Client: The target is a DUF739 family protein from Limosilactobacillus: MVYLIFNYDKLKDRMQQLRYNQVSLAKATNIERVTLNQKINNRIMFKQDEILSIANALDIGSDEIGVYFFTLVVKKR

The starting binder is a nanobody: QLQLVESGGGLVQAGGSMRLSCAASRNIVDYSMGWHRQAPGKQRELVAKIKGEHIIYADSVKGRFTISRDNTKNTVYLQMNSLKVEDTAVYYCAAYDPLTFERYWGQGTQVTVSS

Where do they meet?

Consultant: All structures and binding effects here are computed, not measured. Numbering runs sequentially along each chain, without an antibody scheme. The binder's CDR2 and framework cover target Gln17 to Arg19, while CDR3 lies along target Leu52 to Glu64. All three CDRs meet target Asp59.

Client: What does p.Tyr96Leu do?

Consultant: In CDR3, Tyr96 hydrogen-bonds to the backbone of target Ala55 and Ile60 and rests against target Asn56, Asp59 and Ile60. The prediction is about level, so the parent sequence stays. Leucine touches only target Asp59, and neighboring salt bridges rearrange, perhaps compensating.

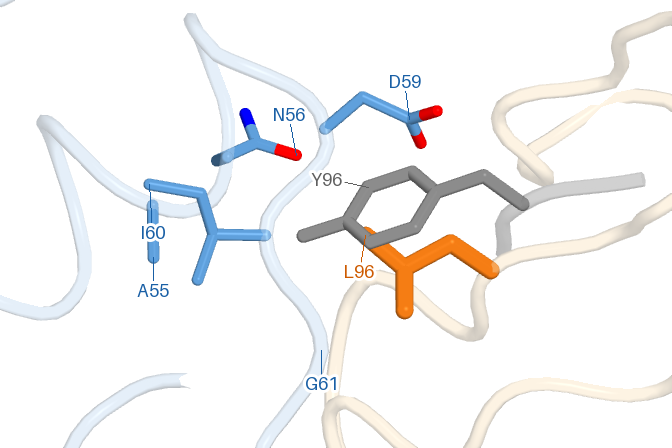
p.Tyr96Leu near target Asn56, Asp59 and Ile60, with the old side chain gray, the new orange and target residues blue. Here and below, any dashes link polar atoms that lie close in one sampled model; the text follows the consensus of the predictions, so the two can differ.

Client: And p.Ile56Leu, in CDR2?

Consultant: Ile56 lies against target Leu18 and Arg19. The variant comes out behind in the prediction, with no reliable placement. The two side chains are equal in size, so shape probably matters.

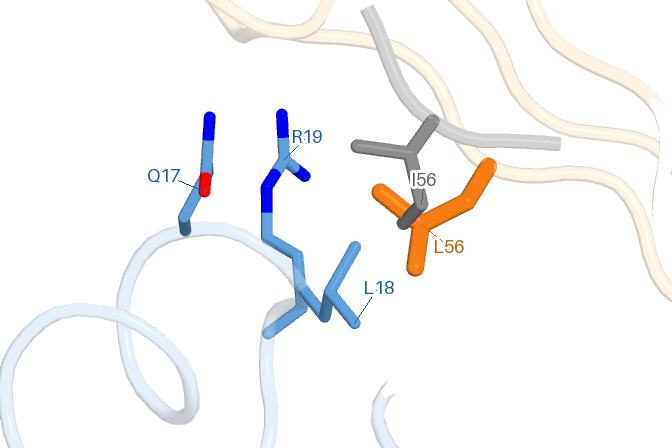
p.Ile56Leu beside target Gln17, Leu18 and Arg19.

Client: What about p.Tyr96Phe?

Consultant: This removes the hydroxyl that bonds to the target backbone. The modelled interface improves, and this becomes the parent sequence. Phe96 still contacts target Asp59 and Ile60, suggesting that the ring fits while the hydroxyl does not repay the cost of shedding water.

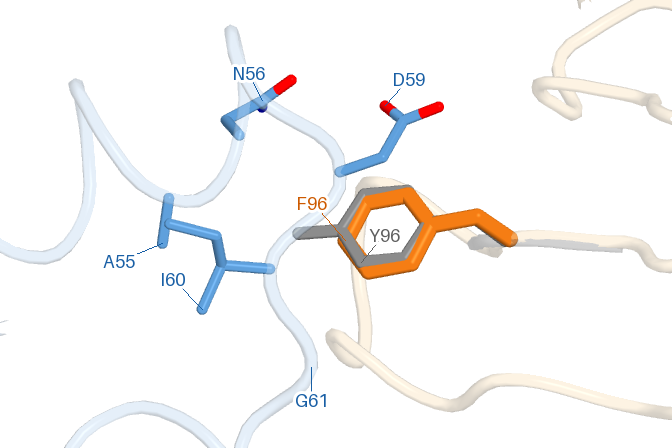
p.Tyr96Phe beside target Ala55, Asp59 and Ile60.

Client: How does p.Phe96Tyr with p.Pro98Glu fare?

Consultant: Phe96 touches target Asp59 and Ile60, and Pro98's backbone hydrogen-bonds to target Asn56. The pair is computed to be strongly unfavorable, with no dependable pose. Tyrosine already trails phenylalanine, and losing proline may also loosen CDR3.

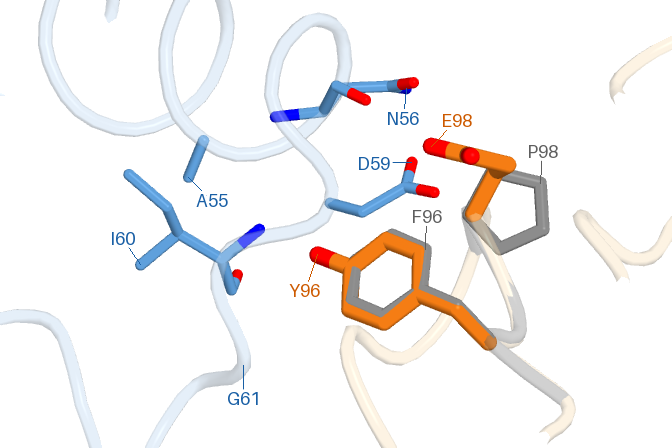
p.Phe96Tyr and p.Pro98Glu, overlaid on the parent pose, near target Asn56 and Asp59.

Client: And p.Pro98Leu alone?

Consultant: Pro98 holds target Asn56 through its backbone only. The modelled interface deteriorates sharply, and the binder's position becomes uncertain. Proline's rigidity may help shape the loop.

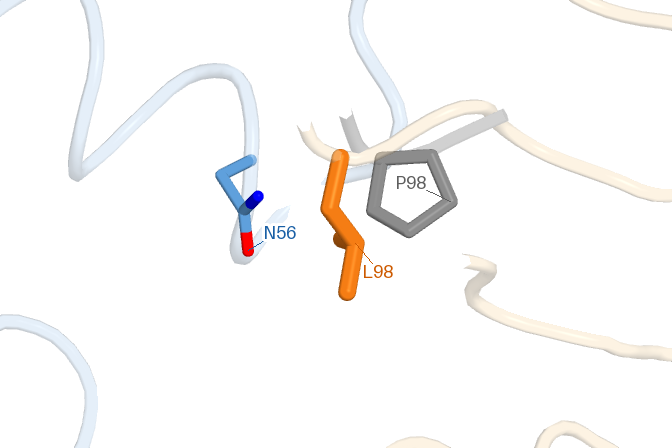
p.Pro98Leu beside target Asn56.

Client: What happens with p.Phe96Ile?

Consultant: It replaces the ring lying on target Asp59 and Ile60. This variant falls far behind in the prediction and has no trustworthy pose. Since leucine matches tyrosine here, branching next to the backbone may be the problem.

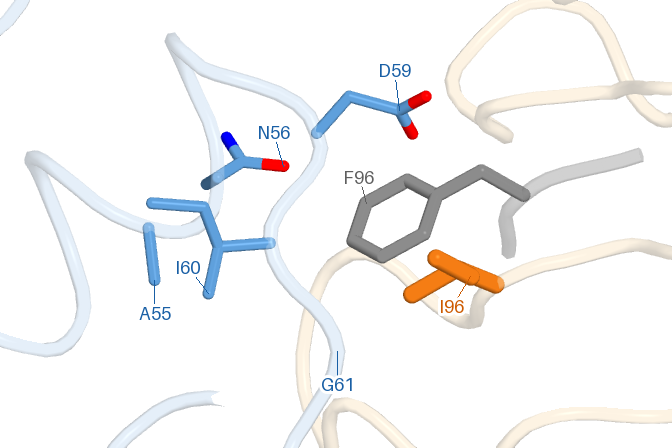
p.Phe96Ile near target Asp59 and Ile60.

Client: And p.Phe96Arg?

Consultant: That puts a positive charge where the ring meets target Asp59 and Ile60. It is computed to be highly unfavorable. No clear pose emerges; despite the nearby acid, this spot seems to prefer nonpolar packing.

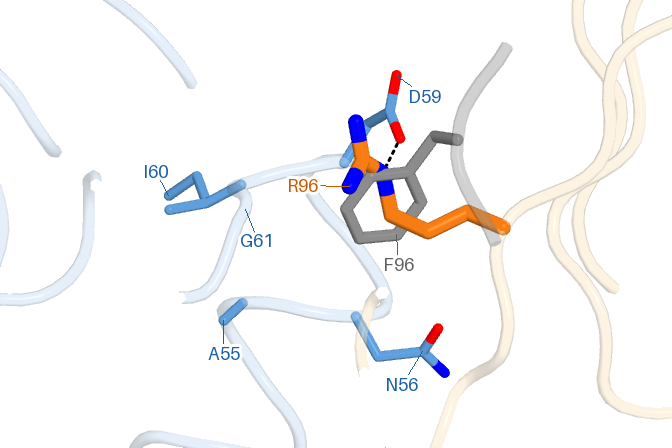
p.Phe96Arg near target Asp59 and Ile60.

Client: What of p.Phe96Ile, p.Leu99Ser and p.Glu102Arg together?

Consultant: Of these CDR3 residues, only Phe96 has steady contacts, with target Asp59 and Ile60. The modelled interface deteriorates greatly, leaving the pose unresolved. Ile96 could suffice to explain that, so the other mutations cannot be judged.

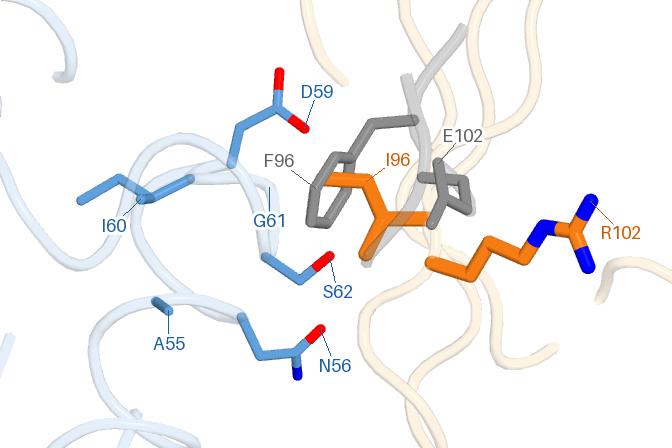
p.Phe96Ile and p.Glu102Arg with target Asp59, Ile60 and Ser62.

Client: How about p.Phe101Gln?

Consultant: Phe101, in CDR3, covers target Leu52, Ala55, Asn56, Gly61 and Ser62, with a backbone-to-backbone hydrogen bond to that serine. Glutamine comes out behind in the prediction, without a reliable pose. A polar amide probably cannot replace the ring's broad packing.

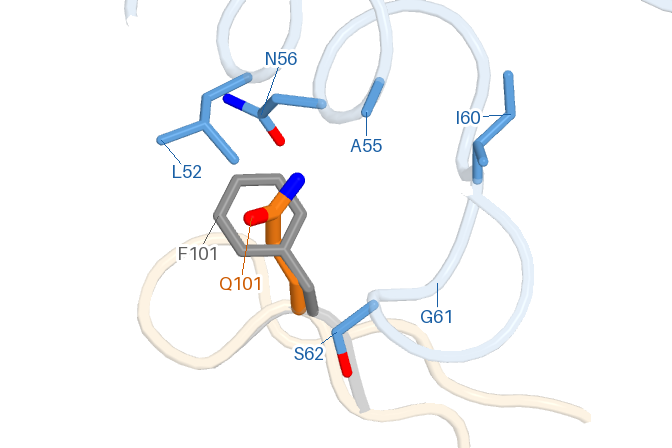
p.Phe101Gln among target Leu52, Ala55 and Ser62.

Client: And p.Lys49Met with p.Arg103Ile?

Consultant: Lys49, in CDR2, touches target Leu18 and forms a salt bridge with target Asp59. Arg103, in CDR3, bonds to that aspartate's backbone and pairs with target Glu64, but sits near the like-charged target Arg14. The combination is computed to be favorable and is carried forward. Met49 contacts target Leu18, Ile103 meets target Gly61, and Phe96 reaches target Asn56. Less buried charge or less repulsion could explain it; this variant cannot separate the mutations.

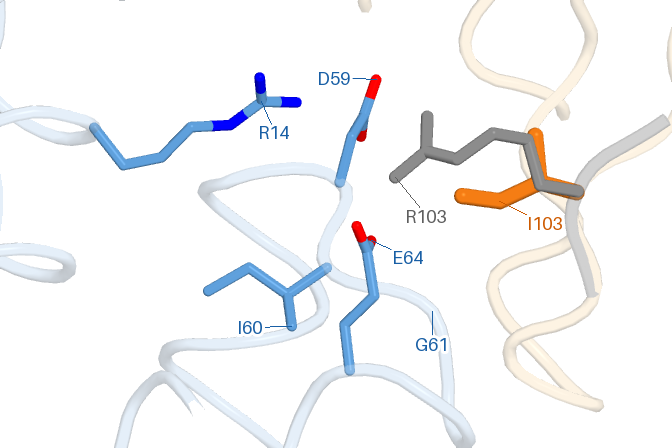
p.Arg103Ile near target Arg14, Gly61 and Glu64.

Client: What about p.Tyr57Glu, p.Pro98Gln and p.Phe101Met?

Consultant: Tyr57's backbone, in CDR2, bonds to target Arg19, Pro98 now grazes target Asn56, and Phe101 covers target Leu52, Ala55, Asn56 and Ser62. The variant lands far behind in the prediction. All three new residues make backbone bonds, but Met101 packs against only target Leu52 and Ala55, and binder His54 leaves target Tyr20. Reduced packing and a looser loop may both contribute.

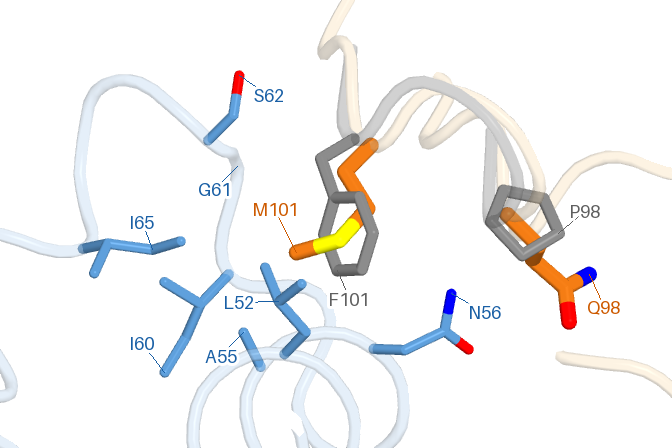
p.Phe101Met and p.Pro98Gln near target Leu52, Ala55 and Asn56.

Client: And p.Lys51Asn, p.Ile56Tyr and p.Phe101Asn?

Consultant: Lys51, in CDR2, bonds to target Asn56's backbone, touches target Ala57 and pairs with target Asp59. Ile56 lies on target Leu18 and Arg19, and Phe101 on the patch around target Ala55. The modelled interface deteriorates severely, with no credible pose. Three contact points change at once, so none takes the blame alone.

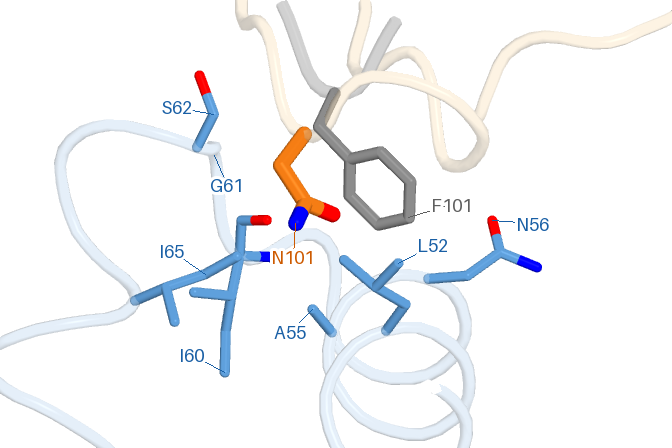
p.Phe101Asn, overlaid on the parent pose, near target Leu52, Ala55 and Ser62.

Client: What does p.Ser32Arg do in CDR1?

Consultant: Ser32 hydrogen-bonds to target Asp59. Arginine is computed to be very unfavorable. It gains a salt bridge there and bonds to target Asn56, yet CDR2 loses contacts with target Leu18, Arg19 and Tyr20. The longer side chain may lever that edge away.

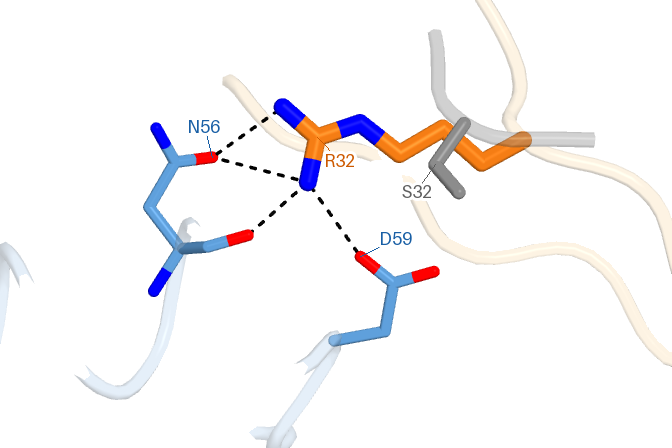
p.Ser32Arg beside target Asn56 and Asp59.

Client: And the reversal p.Ile103Arg?

Consultant: Ile103 rests on target Gly61. The prediction scarcely moves, and the parent sequence keeps isoleucine. Arginine regains its bonds to target Asp59 and Glu64, along with its closeness to target Arg14. This points to Met49 as the source of the earlier gain.

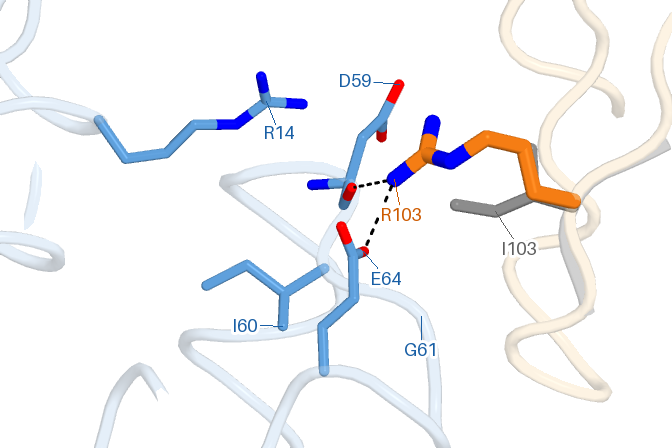
p.Ile103Arg near target Arg14, Asp59 and Glu64.

Client: How do p.Ser32Leu, p.Ala58Asp and p.Phe96Val fare?

Consultant: Ser32 bonds to target Asp59, Ala58 in CDR2 brushes target Arg19, and Phe96 contacts target Asn56, Asp59 and Ile60. The variant comes out far behind in the prediction and cannot be placed reliably. Valine branches like isoleucine, which makes it a suspect, but the other mutations may also hurt.

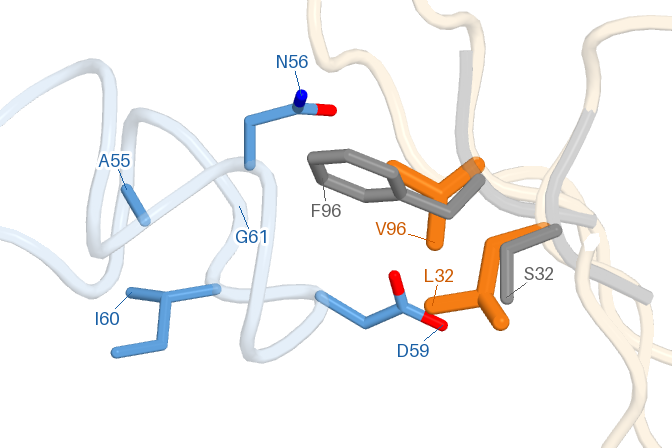
p.Phe96Val and p.Ser32Leu, overlaid on the parent pose, near target Asn56 and Asp59.

Client: What about p.Ile28Val, p.His54Arg and p.Ile103Arg?

Consultant: Ile28, in CDR1, has no lasting contact. His54, in CDR2, bonds to target Leu18's backbone and lies against target Tyr20, while Ile103 touches target Gly61. The modelled interface improves, and all three mutations enter the parent sequence. Val28 still makes no steady contact, Arg54 keeps histidine's partners, Arg103 again bonds to target Asp59 and Glu64, and Met49 reaches target Asp59. Arg103 alone changes little, so Arg54 is a plausible contributor, though it is not isolated.

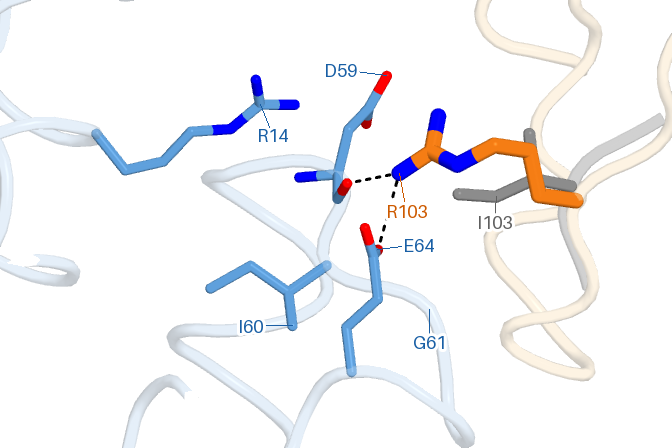
p.Ile103Arg with target Arg14, Asp59 and Glu64.

Client: And p.Thr100Lys?

Consultant: Thr100, in CDR3, has no steady partner. Lysine comes out ahead in the prediction and is kept. It only skims target Ser62, while Phe96 gains contact with target Gly61. These small changes do not clearly explain the gain.

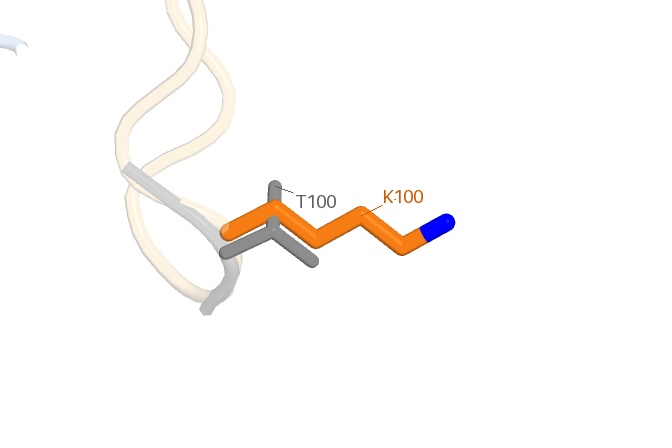
p.Thr100Lys, with no target residue close enough to draw.

Client: What happens with p.Ile56Trp?

Consultant: Ile56 still sits against target Leu18 and Arg19. The mutation is computed to be unfavorable. Tryptophan adds packing and a hydrogen bond to target Gln17, but binder Leu46 loses that residue, and Lys51 loses packing against target Ala57 and Asp59. The bulky ring probably shifts its neighbors.

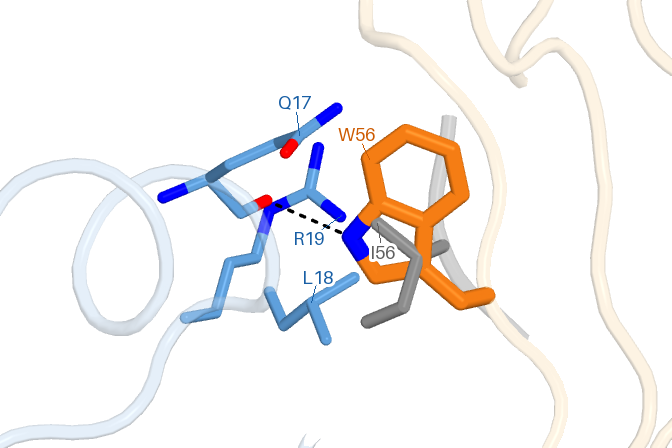
p.Ile56Trp beside target Gln17, Leu18 and Arg19.

Client: And p.Arg54Lys?

Consultant: Arg54 bonds to target Leu18's backbone and leans on target Tyr20. The prediction is essentially unchanged, so arginine stays. Lysine makes the same contacts, suggesting that either long, basic side chain serves.

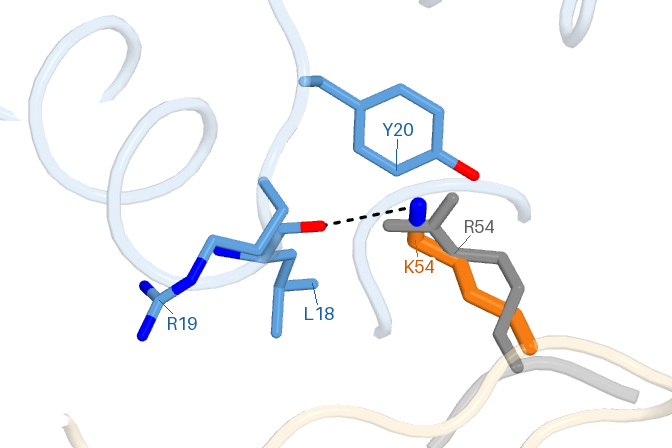
p.Arg54Lys beside target Leu18, Arg19 and Tyr20.

Client: Which design leads overall?

Consultant: The one carrying p.Ile28Val, p.Lys49Met, p.His54Arg, p.Tyr96Phe and p.Thr100Lys, which is predicted to be far ahead of the start, with a confidently modelled interface: QLQLVESGGGLVQAGGSMRLSCAASRNVVDYSMGWHRQAPGKQRELVAMIKGERIIYADSVKGRFTISRDNTKNTVYLQMNSLKVEDTAVYYCAAFDPLKFERYWGQGTQVTVSS

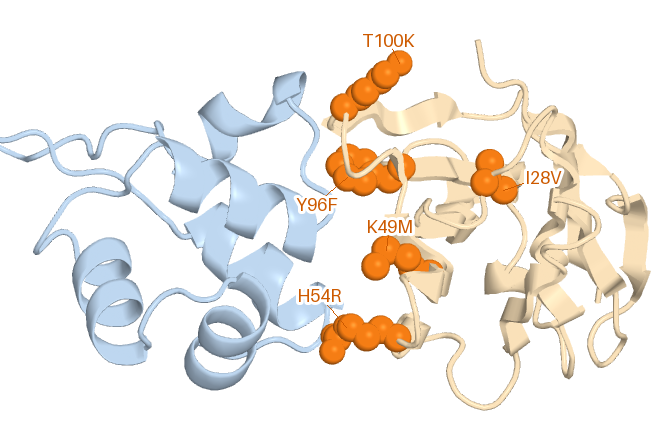
The final complex, with the target pale blue, the binder pale orange and the changed side chains as orange spheres.

Client: What does this target want from a binder?

Consultant: The predictions favor phenylalanines at binder positions 96 and 101, covering the surface from target Leu52 to Ser62, with Pro98 between them. Around target Asp59 they favor a small Ser32 and retain Lys51's salt bridge. Against target Leu18 they prefer nonpolar Met49 and Ile56, with arginine or lysine at binder position 54 reaching target Tyr20. Lys100 helps for unclear reasons, and position 103 accepts arginine or isoleucine.

They argue against isoleucine or arginine at 96, a polar amide at 101, replacing Pro98, and reshaping Ile56. They also discourage extra bulk at 32 or 56, where new contacts come at the expense of existing ones.